# Side-chain replacements in a nanobody against Trafficking protein particle complex subunit 2-like protein

Target, Trafficking protein particle complex subunit 2-like protein: MAVCIAVIAKENYPLYIRSVPTENELKFHYTVHTSLDVVDEKISAMGKALVDQRELYLGLLYPTEDYKVYGYVTNSKVKFVMVVDSSNTALRDNEIRSMFRKLHNSYTDIMCNPFYNPGDRIHSRAFDTMVNSMMMQVC

Starting nanobody (VHH): QLQLVESGGGLVQAGGSMRLSCAASGSSSSNNHGWHRQAPGKQRELVAAIVRGFLLLDDSVKGRFTISRDNTKNTVYLQMNSLKVEDTAVYYCARTDPSGGPQFYWGQGTQVTVSS

Modelled complex:
Amino acid sequence: MAVCIAVIAKENYPLYIRSVPTENELKFHYTVHTSLDVVDEKISAMGKALVDQRELYLGLLYPTEDYKVYGYVTNSKVKFVMVVDSSNTALRDNEIRSMFRKLHNSYTDIMCNPFYNPGDRIHSRAFDTMVNSMMMQVC
Amino acid sequence: QLQLVESGGGLVQAGGSMRLSCAASGSSSSNNHGWHRQAPGKQRELVAAIVRGFLLLDDSVKGRFTISRDNTKNTVYLQMNSLKVEDTAVYYCARTDPSGGPQFYWGQGTQVTVSS
């Protein structure tokens, strides 16, 4: 499952970031923020073609020694970042695409709330529950 | 090629202060800076970073360490106050290259020893 999930505003500040409960919290914050350099690079390389596609999955942004970092960007330039343990062979590209679509749908549901201001931090128990299901390890 | 040189390490008494410097030479467009440390028998760990304008600090050094940079000297500093014996380690500065994914450029390290 995922070890870190982040939702990043178009202005590049975190709207939501959650990692497994470990002493590695700083490492995941560092990994998420540095991954935005790669997101910016991929968006620039795609140019106008990204606007014409429905799926905004960026794929693997980069591997590290212990983790693989995946990205997704919405039409409103909100970024989703998912960090997966490199040893996790159960999550293939297709499953990661599906997880990002769930994140996007759940984010969209939050935006349908008329009291939610775009750019606010995400405070939703339903969103937390969905993120927890993506981060649960299967025994 | 980007070269990083740490300086300022040495022996210091517990409760003391020390400032590490990381001077960079060569060309790089990266503004992501980090300080890592490796204590004997342990893995290298991130201690402090400046990433895309965000300051990140490990909980164990929060309130004691400050990271800063001087763009005119292309130098990054780690100010370490209220040093503890547990802070004893080799300290490495690092930068990332954003092109094609993060690649870390490391300095050679500087020893910091905190005696009681």
């Amino acid at each position: 499952m995922a070890v870190c999930i982040a939702v990043i505003a178009k202005e590049n500040y975190p709207l939501y970031i959650r990692s497994v409960p470990t002493e590695n919290e700083l490492k995941f914050h560092y990994t998420v923020h540095t991954s935005l350099d790669v997101v910016d690079e991929k968006i620039s390389a795609m140019g106008k073609a990204l606007v014409d596609q429905r799926e905004l999955y960026l794929g693997l942004l980069y591997p590290t020694e212990d983790y693989k970092v995946y990205g997704y960007v919405t039409n409103s330039k909100v970024k989703f970042v998912m960090v997966v343990d490199s040893s996790n062979t159960a999550l293939r590209d297709n499953e990661i695409r599906s997880m990002f679509r769930k994140l996007h749908n759940s984010y969209t549901d939050i935006m349908c709330n008329p009291f939610y201001n775009p750019g606010d931090r995400i405070h939703s128990r339903a969103f937390d529950t969905m993120v927890n299901s993506m981060m649960m390890q299967v025994c | 090629q980007l070269q990083l040189v740490e300086s300022g390490g040495g022996l210091v008494q517990a409760g003391g202060s020390m400032r590490l410097s990381c001077a960079a030479s060569g060309s790089s467009s990266s503004n992501n800076h980090g300080w890592h440390r490796q204590a004997p028998g342990k893995q290298r760990e991130l201690v402090a970073a400046i990433v895309r304008g965000f300051l990140l600090l490990d909980d164990s050094v929060k309130g004691r360490f400050t990271i800063s940079r001087d763009n005119t000297k292309n130098t990054v500093y780690l100010q370490m106050n209220s040093l503890k014996v547990e802070d004893t380690a080799v300290y490495y500065c690092a930068r990332t290259d954003p092109s094609g994914g993060p690649q870390f450029y490391w300095g050679q390290g500087t020893q910091v020893t905190v005696s009681s």

The site was largely helical, running from target L26 and Y30 past H33 and T34 to the acidic D37, D40 and E41, with Y62 on a nearby strand. In the starting binder, framework L46 and CDR2 residues A49, V51 and L56 gathered around target Y30. Binder N32 hydrogen-bonded to target D37, binder R52 formed salt bridges with target D37 and D40, and CDR3 reached target V38 and Y62.

Numbering is sequential along each chain and follows no antibody scheme. All structures and binding effects here were inferred by computation rather than observed.

## 1. H33T+F54L

With H33T+F54L, the binder was predicted to bind the target better. In CDR1, T33 grazed target Y30, whereas the histidine had made no steady contact. In CDR2, the smaller L54 kept contact with target H33 but left Y13. CDR3 contacts also shifted: binder T96 reached target T34 and binder P98 reached target V38, while binder F104 left target Y30. Binder D59 no longer sat near the like-charged target E25. Neither replacement could be credited alone, and both were carried forward.

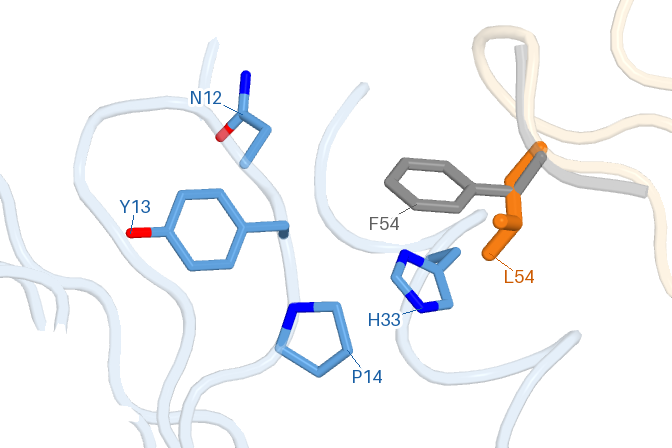
F54L is shown with the old side chain in gray, the new one in orange, and target N12, Y13, P14 and H33 in blue. Only one of the repeated predictions is pictured each time, with dashes for its possible hydrogen bonds; the text counts only contacts that most of the models share.

## 2. L56I+G100V

The target was expected to be held far more weakly after L56I+G100V than by the best design so far. Binder L56 had rested against target L26, H29 and Y30, while G100 in CDR3 had no steady partner. No reliable bound arrangement emerged, so contacts could not explain the loss. The pair was dropped.

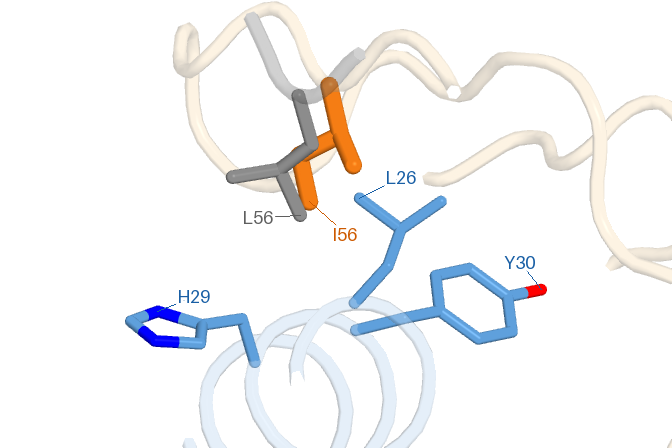
L56I is shown with target L26, H29 and Y30.

## 3. L54K

For L54K, the prediction was weakened binding relative to the best design so far. Both side chains lay against target H33, so contacts did not explain the difference. A charge may have been costly at this partly covered CDR2 position. Leucine stayed.

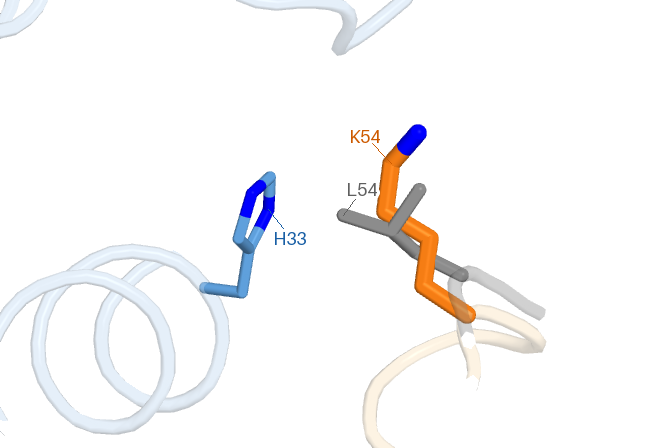
L54K is shown beside target H33.

## 4. P98L

Once P98L was made, the modelled binder bound better. In CDR3, proline had touched target D37 and V38, whereas leucine spanned T34, V38 and Y62. Its longer nonpolar side chain probably filled the space between helix and strand more fully. The replacement was carried forward.

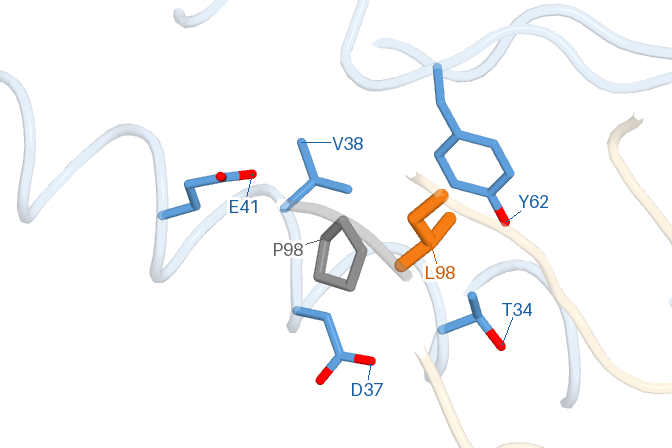
P98L is shown with target T34, D37, V38, E41 and Y62.

## 5. L56I

With L56I alone, the predicted hold on the target was far weaker. Of leucine's partners, target L26, H29 and Y30, isoleucine retained only L26. Binder R52 also lost packing against target D37, although binder S30 gained a hydrogen bond there. Since the two side chains are isomers, the likely fault was shape: isoleucine branches closer to the backbone. L56 was retained.

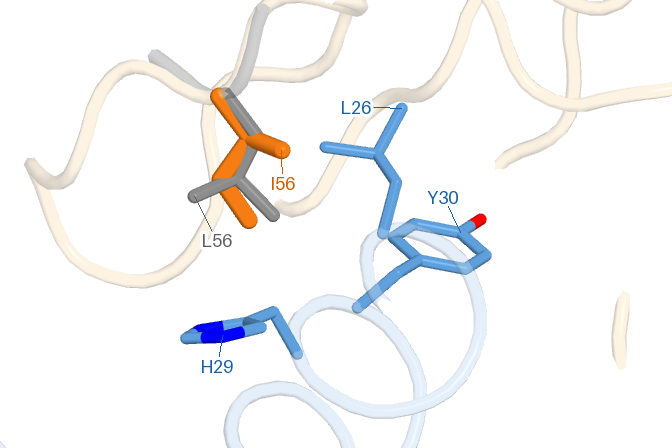
L56I is shown against target L26, H29 and Y30.

## 6. G34D+T96M

The computed effect of G34D+T96M was weakened binding. In CDR1, G34 had only brushed target Y30, while aspartate packed against it and formed a hydrogen bond. In CDR3, M96 lost threonine's hydrogen bond to target Y30 and extended beyond target T34 to V38 and Y62, as binder L98 lost T34. Burial of a charge or crowding within CDR3 could have been responsible. Neither replacement was kept.

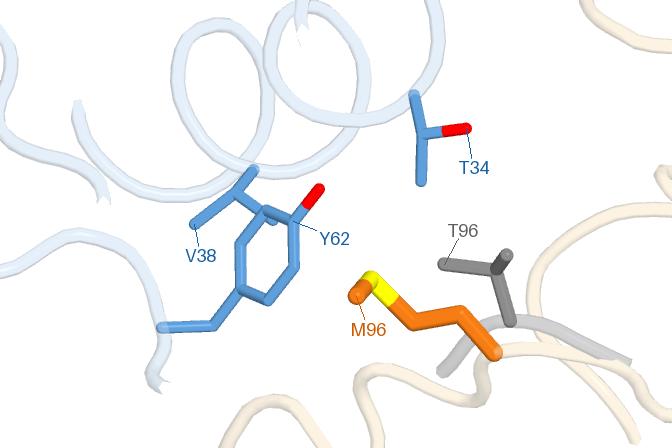
T96M is shown with target T34, V38 and Y62, the old binder laid onto the new pose.

## 7. N32T

When N32T was introduced, the binder was predicted to bind far worse. This CDR1 residue kept its hydrogen bond to target D37 and gained packing against Y30 and T34, but lost its backbone hydrogen bond to Y30. Binder T96 also lost its bond to that tyrosine, and binder L98 left target T34 and Y62. The branched threonine may have disturbed the seating of both loops. N32 stayed.

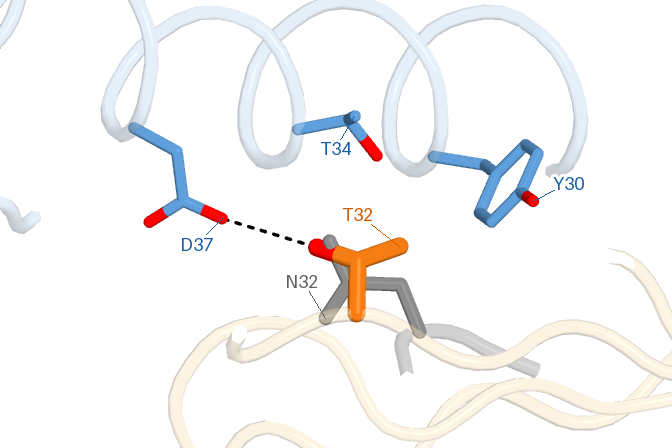
N32T is shown with target Y30, T34 and D37.

## 8. D58G+L98T

Adopting D58G+L98T was expected to loosen the hold on the target. In CDR2, D58 had skimmed target N24 and L26, and glycine skimmed only L26. Binder T98 kept target V38 but lost T34 and Y62, and the hydrogen bond from binder T96 to target Y30 disappeared. Threonine's shorter reach was a plausible cause, though the glycine may have contributed. Both were discarded.

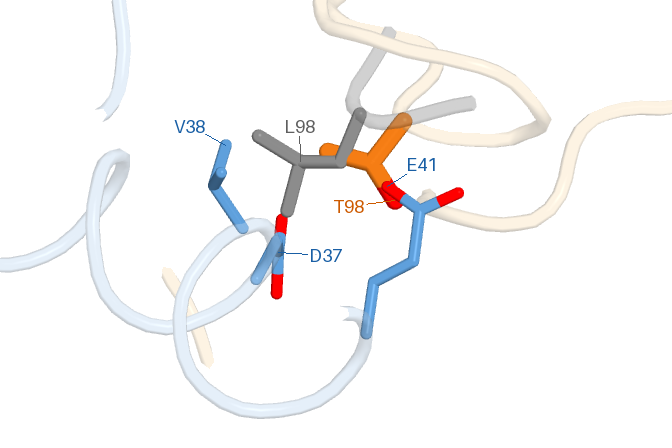
L98T is shown with target D37, V38 and E41, the old binder laid onto the new pose.

## 9. A49D+L57E

For A49D+L57E, predicted binding was greatly weakened. In CDR2, D49 kept alanine's packing against target Y30 and added a hydrogen bond, while position 57 remained in marginal contact with target L26. Target Y30 also bonded to binder H36 and no longer to binder T96. The new bonds probably could not repay the cost of burying a carboxylate, although the replacements were not separated. The variant was set aside.

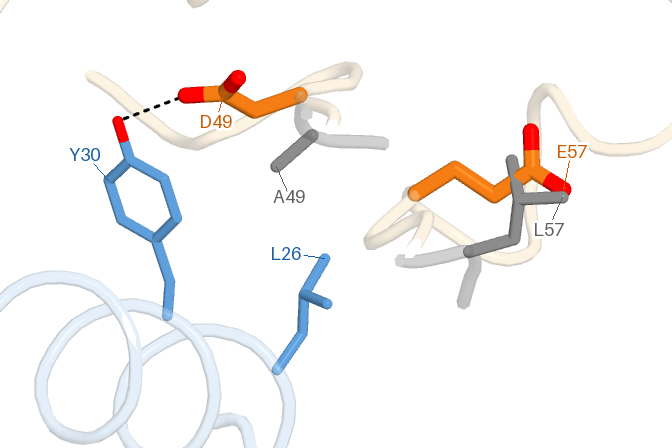
A49D+L57E is shown with target L26 and Y30.

## 10. G34Y

With G34Y in place, the binder was computed to bind far worse. This CDR1 glycine had lightly touched target Y30, and the variant gave no dependable complex to inspect. There was probably too little room for an aromatic ring. Glycine was retained.

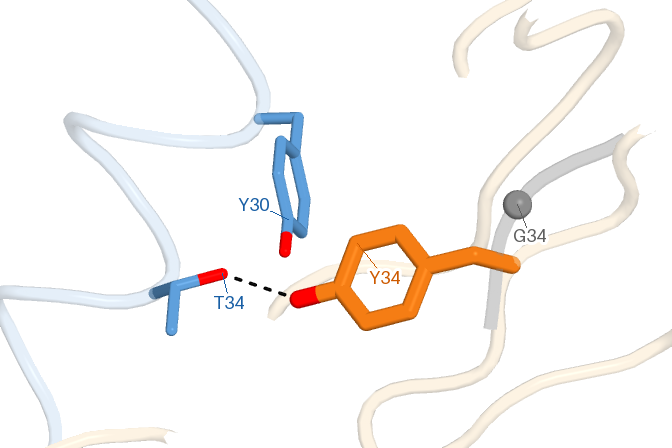
G34Y is shown with target Y30 and T34.

## 11. A49G+L56V

The target was predicted to be held far more weakly after A49G+L56V. Both CDR2 residues had lain against target Y30, with L56 also covering target L26 and H29. The variant could not be placed reliably. Shortening both side chains presumably removed nonpolar surface around the tyrosine, and neither replacement was kept.

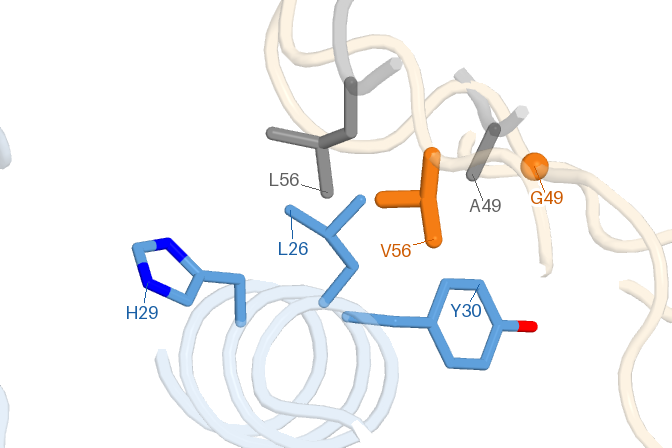
A49G+L56V is shown with target L26, H29 and Y30.

## 12. L98M

L98M left predicted binding about unchanged relative to the best design so far. Methionine preserved leucine's contacts with target T34, V38 and Y62 and added D37. A flexible nonpolar chain of similar size apparently served this CDR3 position about as well. Leucine remained.

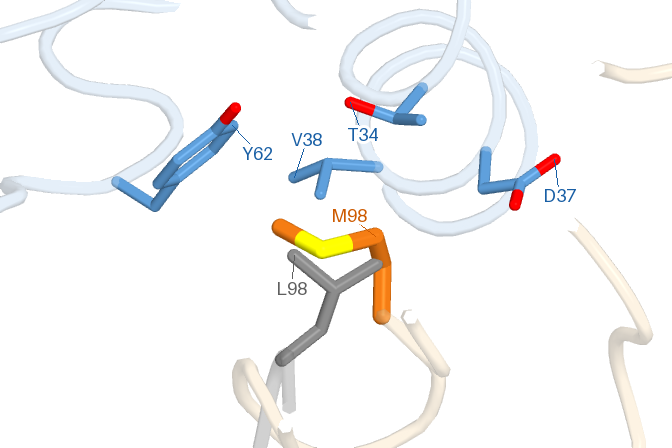
L98M is shown with target T34, D37, V38 and Y62.

## 13. T96K+Q103H

With T96K+Q103H, the binder was expected to bind worse. In CDR3, K96 lay against target Y30 but lacked threonine's hydrogen bond to it and contact with target T34. Binder H103 lost glutamine's contact with target T64. New hydrogen bonds elsewhere, to target N24, D37 and E41, apparently did not compensate. The loss could not be assigned to either replacement, and both were dropped.

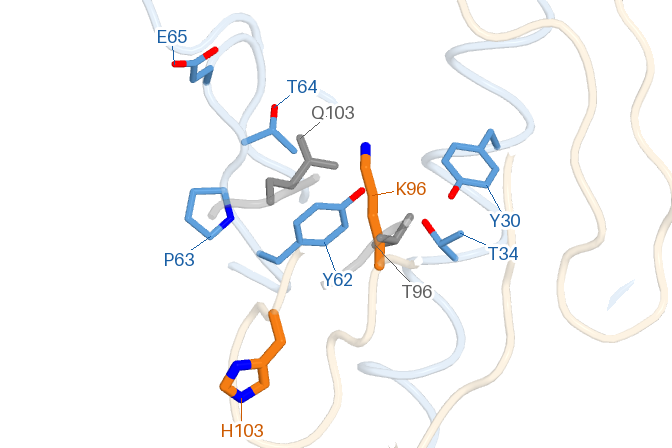
T96K+Q103H is shown with target Y30, T34 and Y62 through E65.

## 14. L98Y

Adopting L98Y gave a weaker modelled hold on the target. Tyrosine kept target V38 but exchanged T34 and Y62 for the acidic D37 and E41. The rigid ring probably fitted poorly where leucine had bridged helix and strand. L98 was retained.

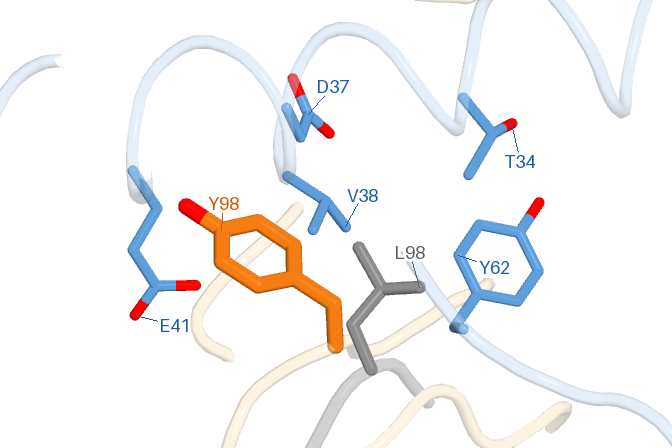
L98Y is shown with target T34, D37, V38, E41 and Y62.

## 15. L56R

The prediction for L56R was greatly weakened binding. Leucine had fitted against target L26, H29 and Y30, whereas arginine yielded no trustworthy bound structure. A long, charged side chain likely mismatched a surface that seemed to need leucine's shape and nonpolar character. The replacement was rejected.

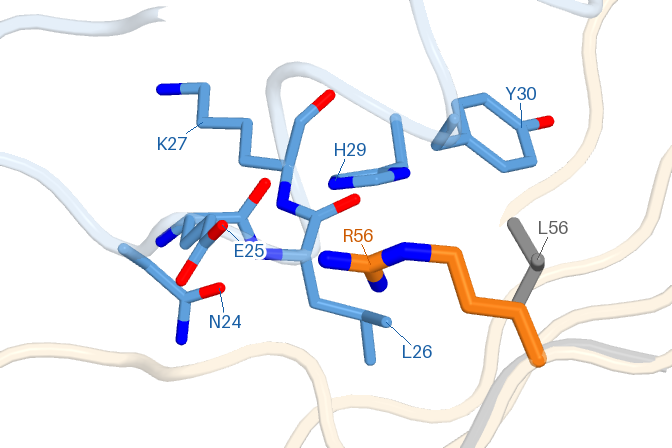
L56R is shown near target L26, K27, H29 and Y30, the variant laid onto the earlier design's pose.

## 16. T96Y

When T96Y was made, the binder was predicted to bind worse. Tyrosine lost the hydrogen bond to target Y30 and spread across T34, V38 and Y62, while binder L98 lost target T34 and Y62. Like methionine at this position, it appeared to give up a polar bond for surface that CDR3 already covered. T96 stayed.

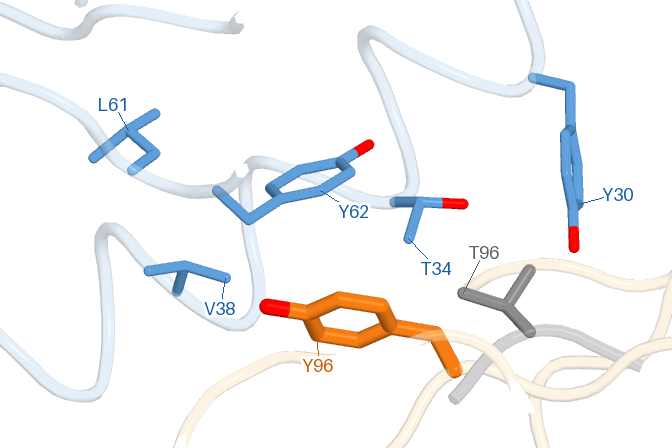
T96Y is shown with target Y30, T34, V38, L61 and Y62.

## 17. S99L

With S99L adopted, the target was expected to be held more tightly. This CDR3 serine had no steady contact, whereas leucine lay against target D37 and E41. The backbone of binder G100 gained a hydrogen bond to target E41, binder F104 reached target Y62, and binder N32 met target T34. Leucine probably covered the carbon portions of the acidic side chains and helped seat the loop. It was carried forward.

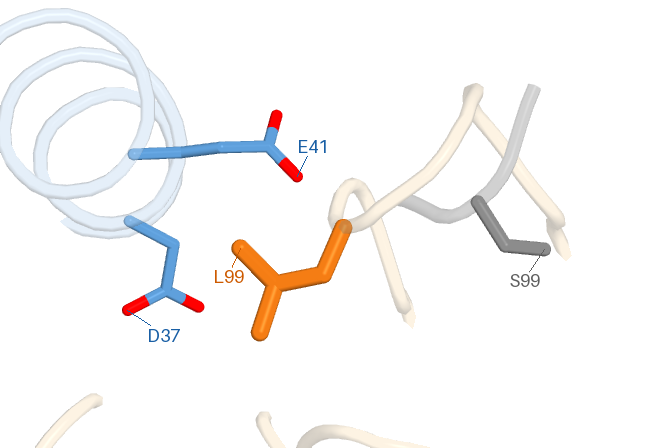
S99L is shown with target D37 and E41, the old binder laid onto the new pose.

## The best design and what the target favored

The best design overall carried H33T+F54L+P98L+S99L. It was predicted to bind far better than the starting nanobody, and its interface was modelled with confidence.

Final sequence: QLQLVESGGGLVQAGGSMRLSCAASGSSSSNNTGWHRQAPGKQRELVAAIVRGLLLLDDSVKGRFTISRDNTKNTVYLQMNSLKVEDTAVYYCARTDLLGGPQFYWGQGTQVTVSS

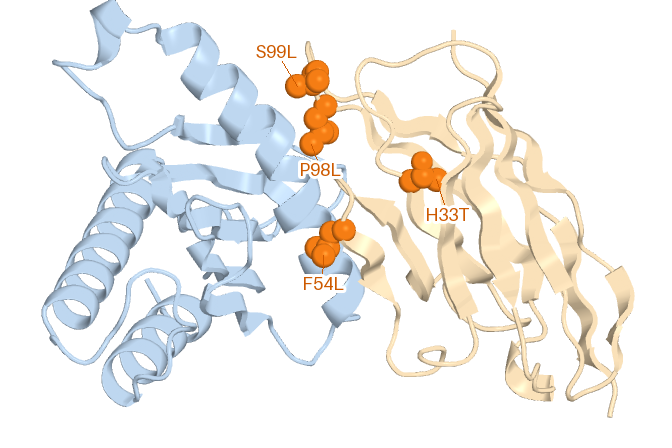
The whole final complex is shown with the target in pale blue, the binder in pale orange, and side chains that differ from the start as orange spheres.

Around target L26 and Y30, the predictions favored a close nonpolar fit, supplied by binder L46, A49, V51 and L56. Leucine was strongly preferred at position 56, even over isoleucine, and was preferred to lysine at position 54, against target H33. Compact polar residues completed this region: binder T96 and the backbone of binder N32 hydrogen-bonded to target Y30. Binder S30 and N32 bonded to target D37, and binder R52 paired with target D37 and D40. The roles of binder S30, L46, V51 and R52 rested on contacts alone, since none was replaced.

In CDR3, the predictions favored leucine or methionine at position 98, spanning target T34, V38 and Y62, and leucine over serine at position 99, along target D37 and E41. They disfavored tyrosine at binder positions 34, 96 and 98, threonine at 32 and arginine at 56. Paired replacements also suggested avoiding aspartate beside target Y30, where added hydrogen bonds accompanied weaker predicted binding.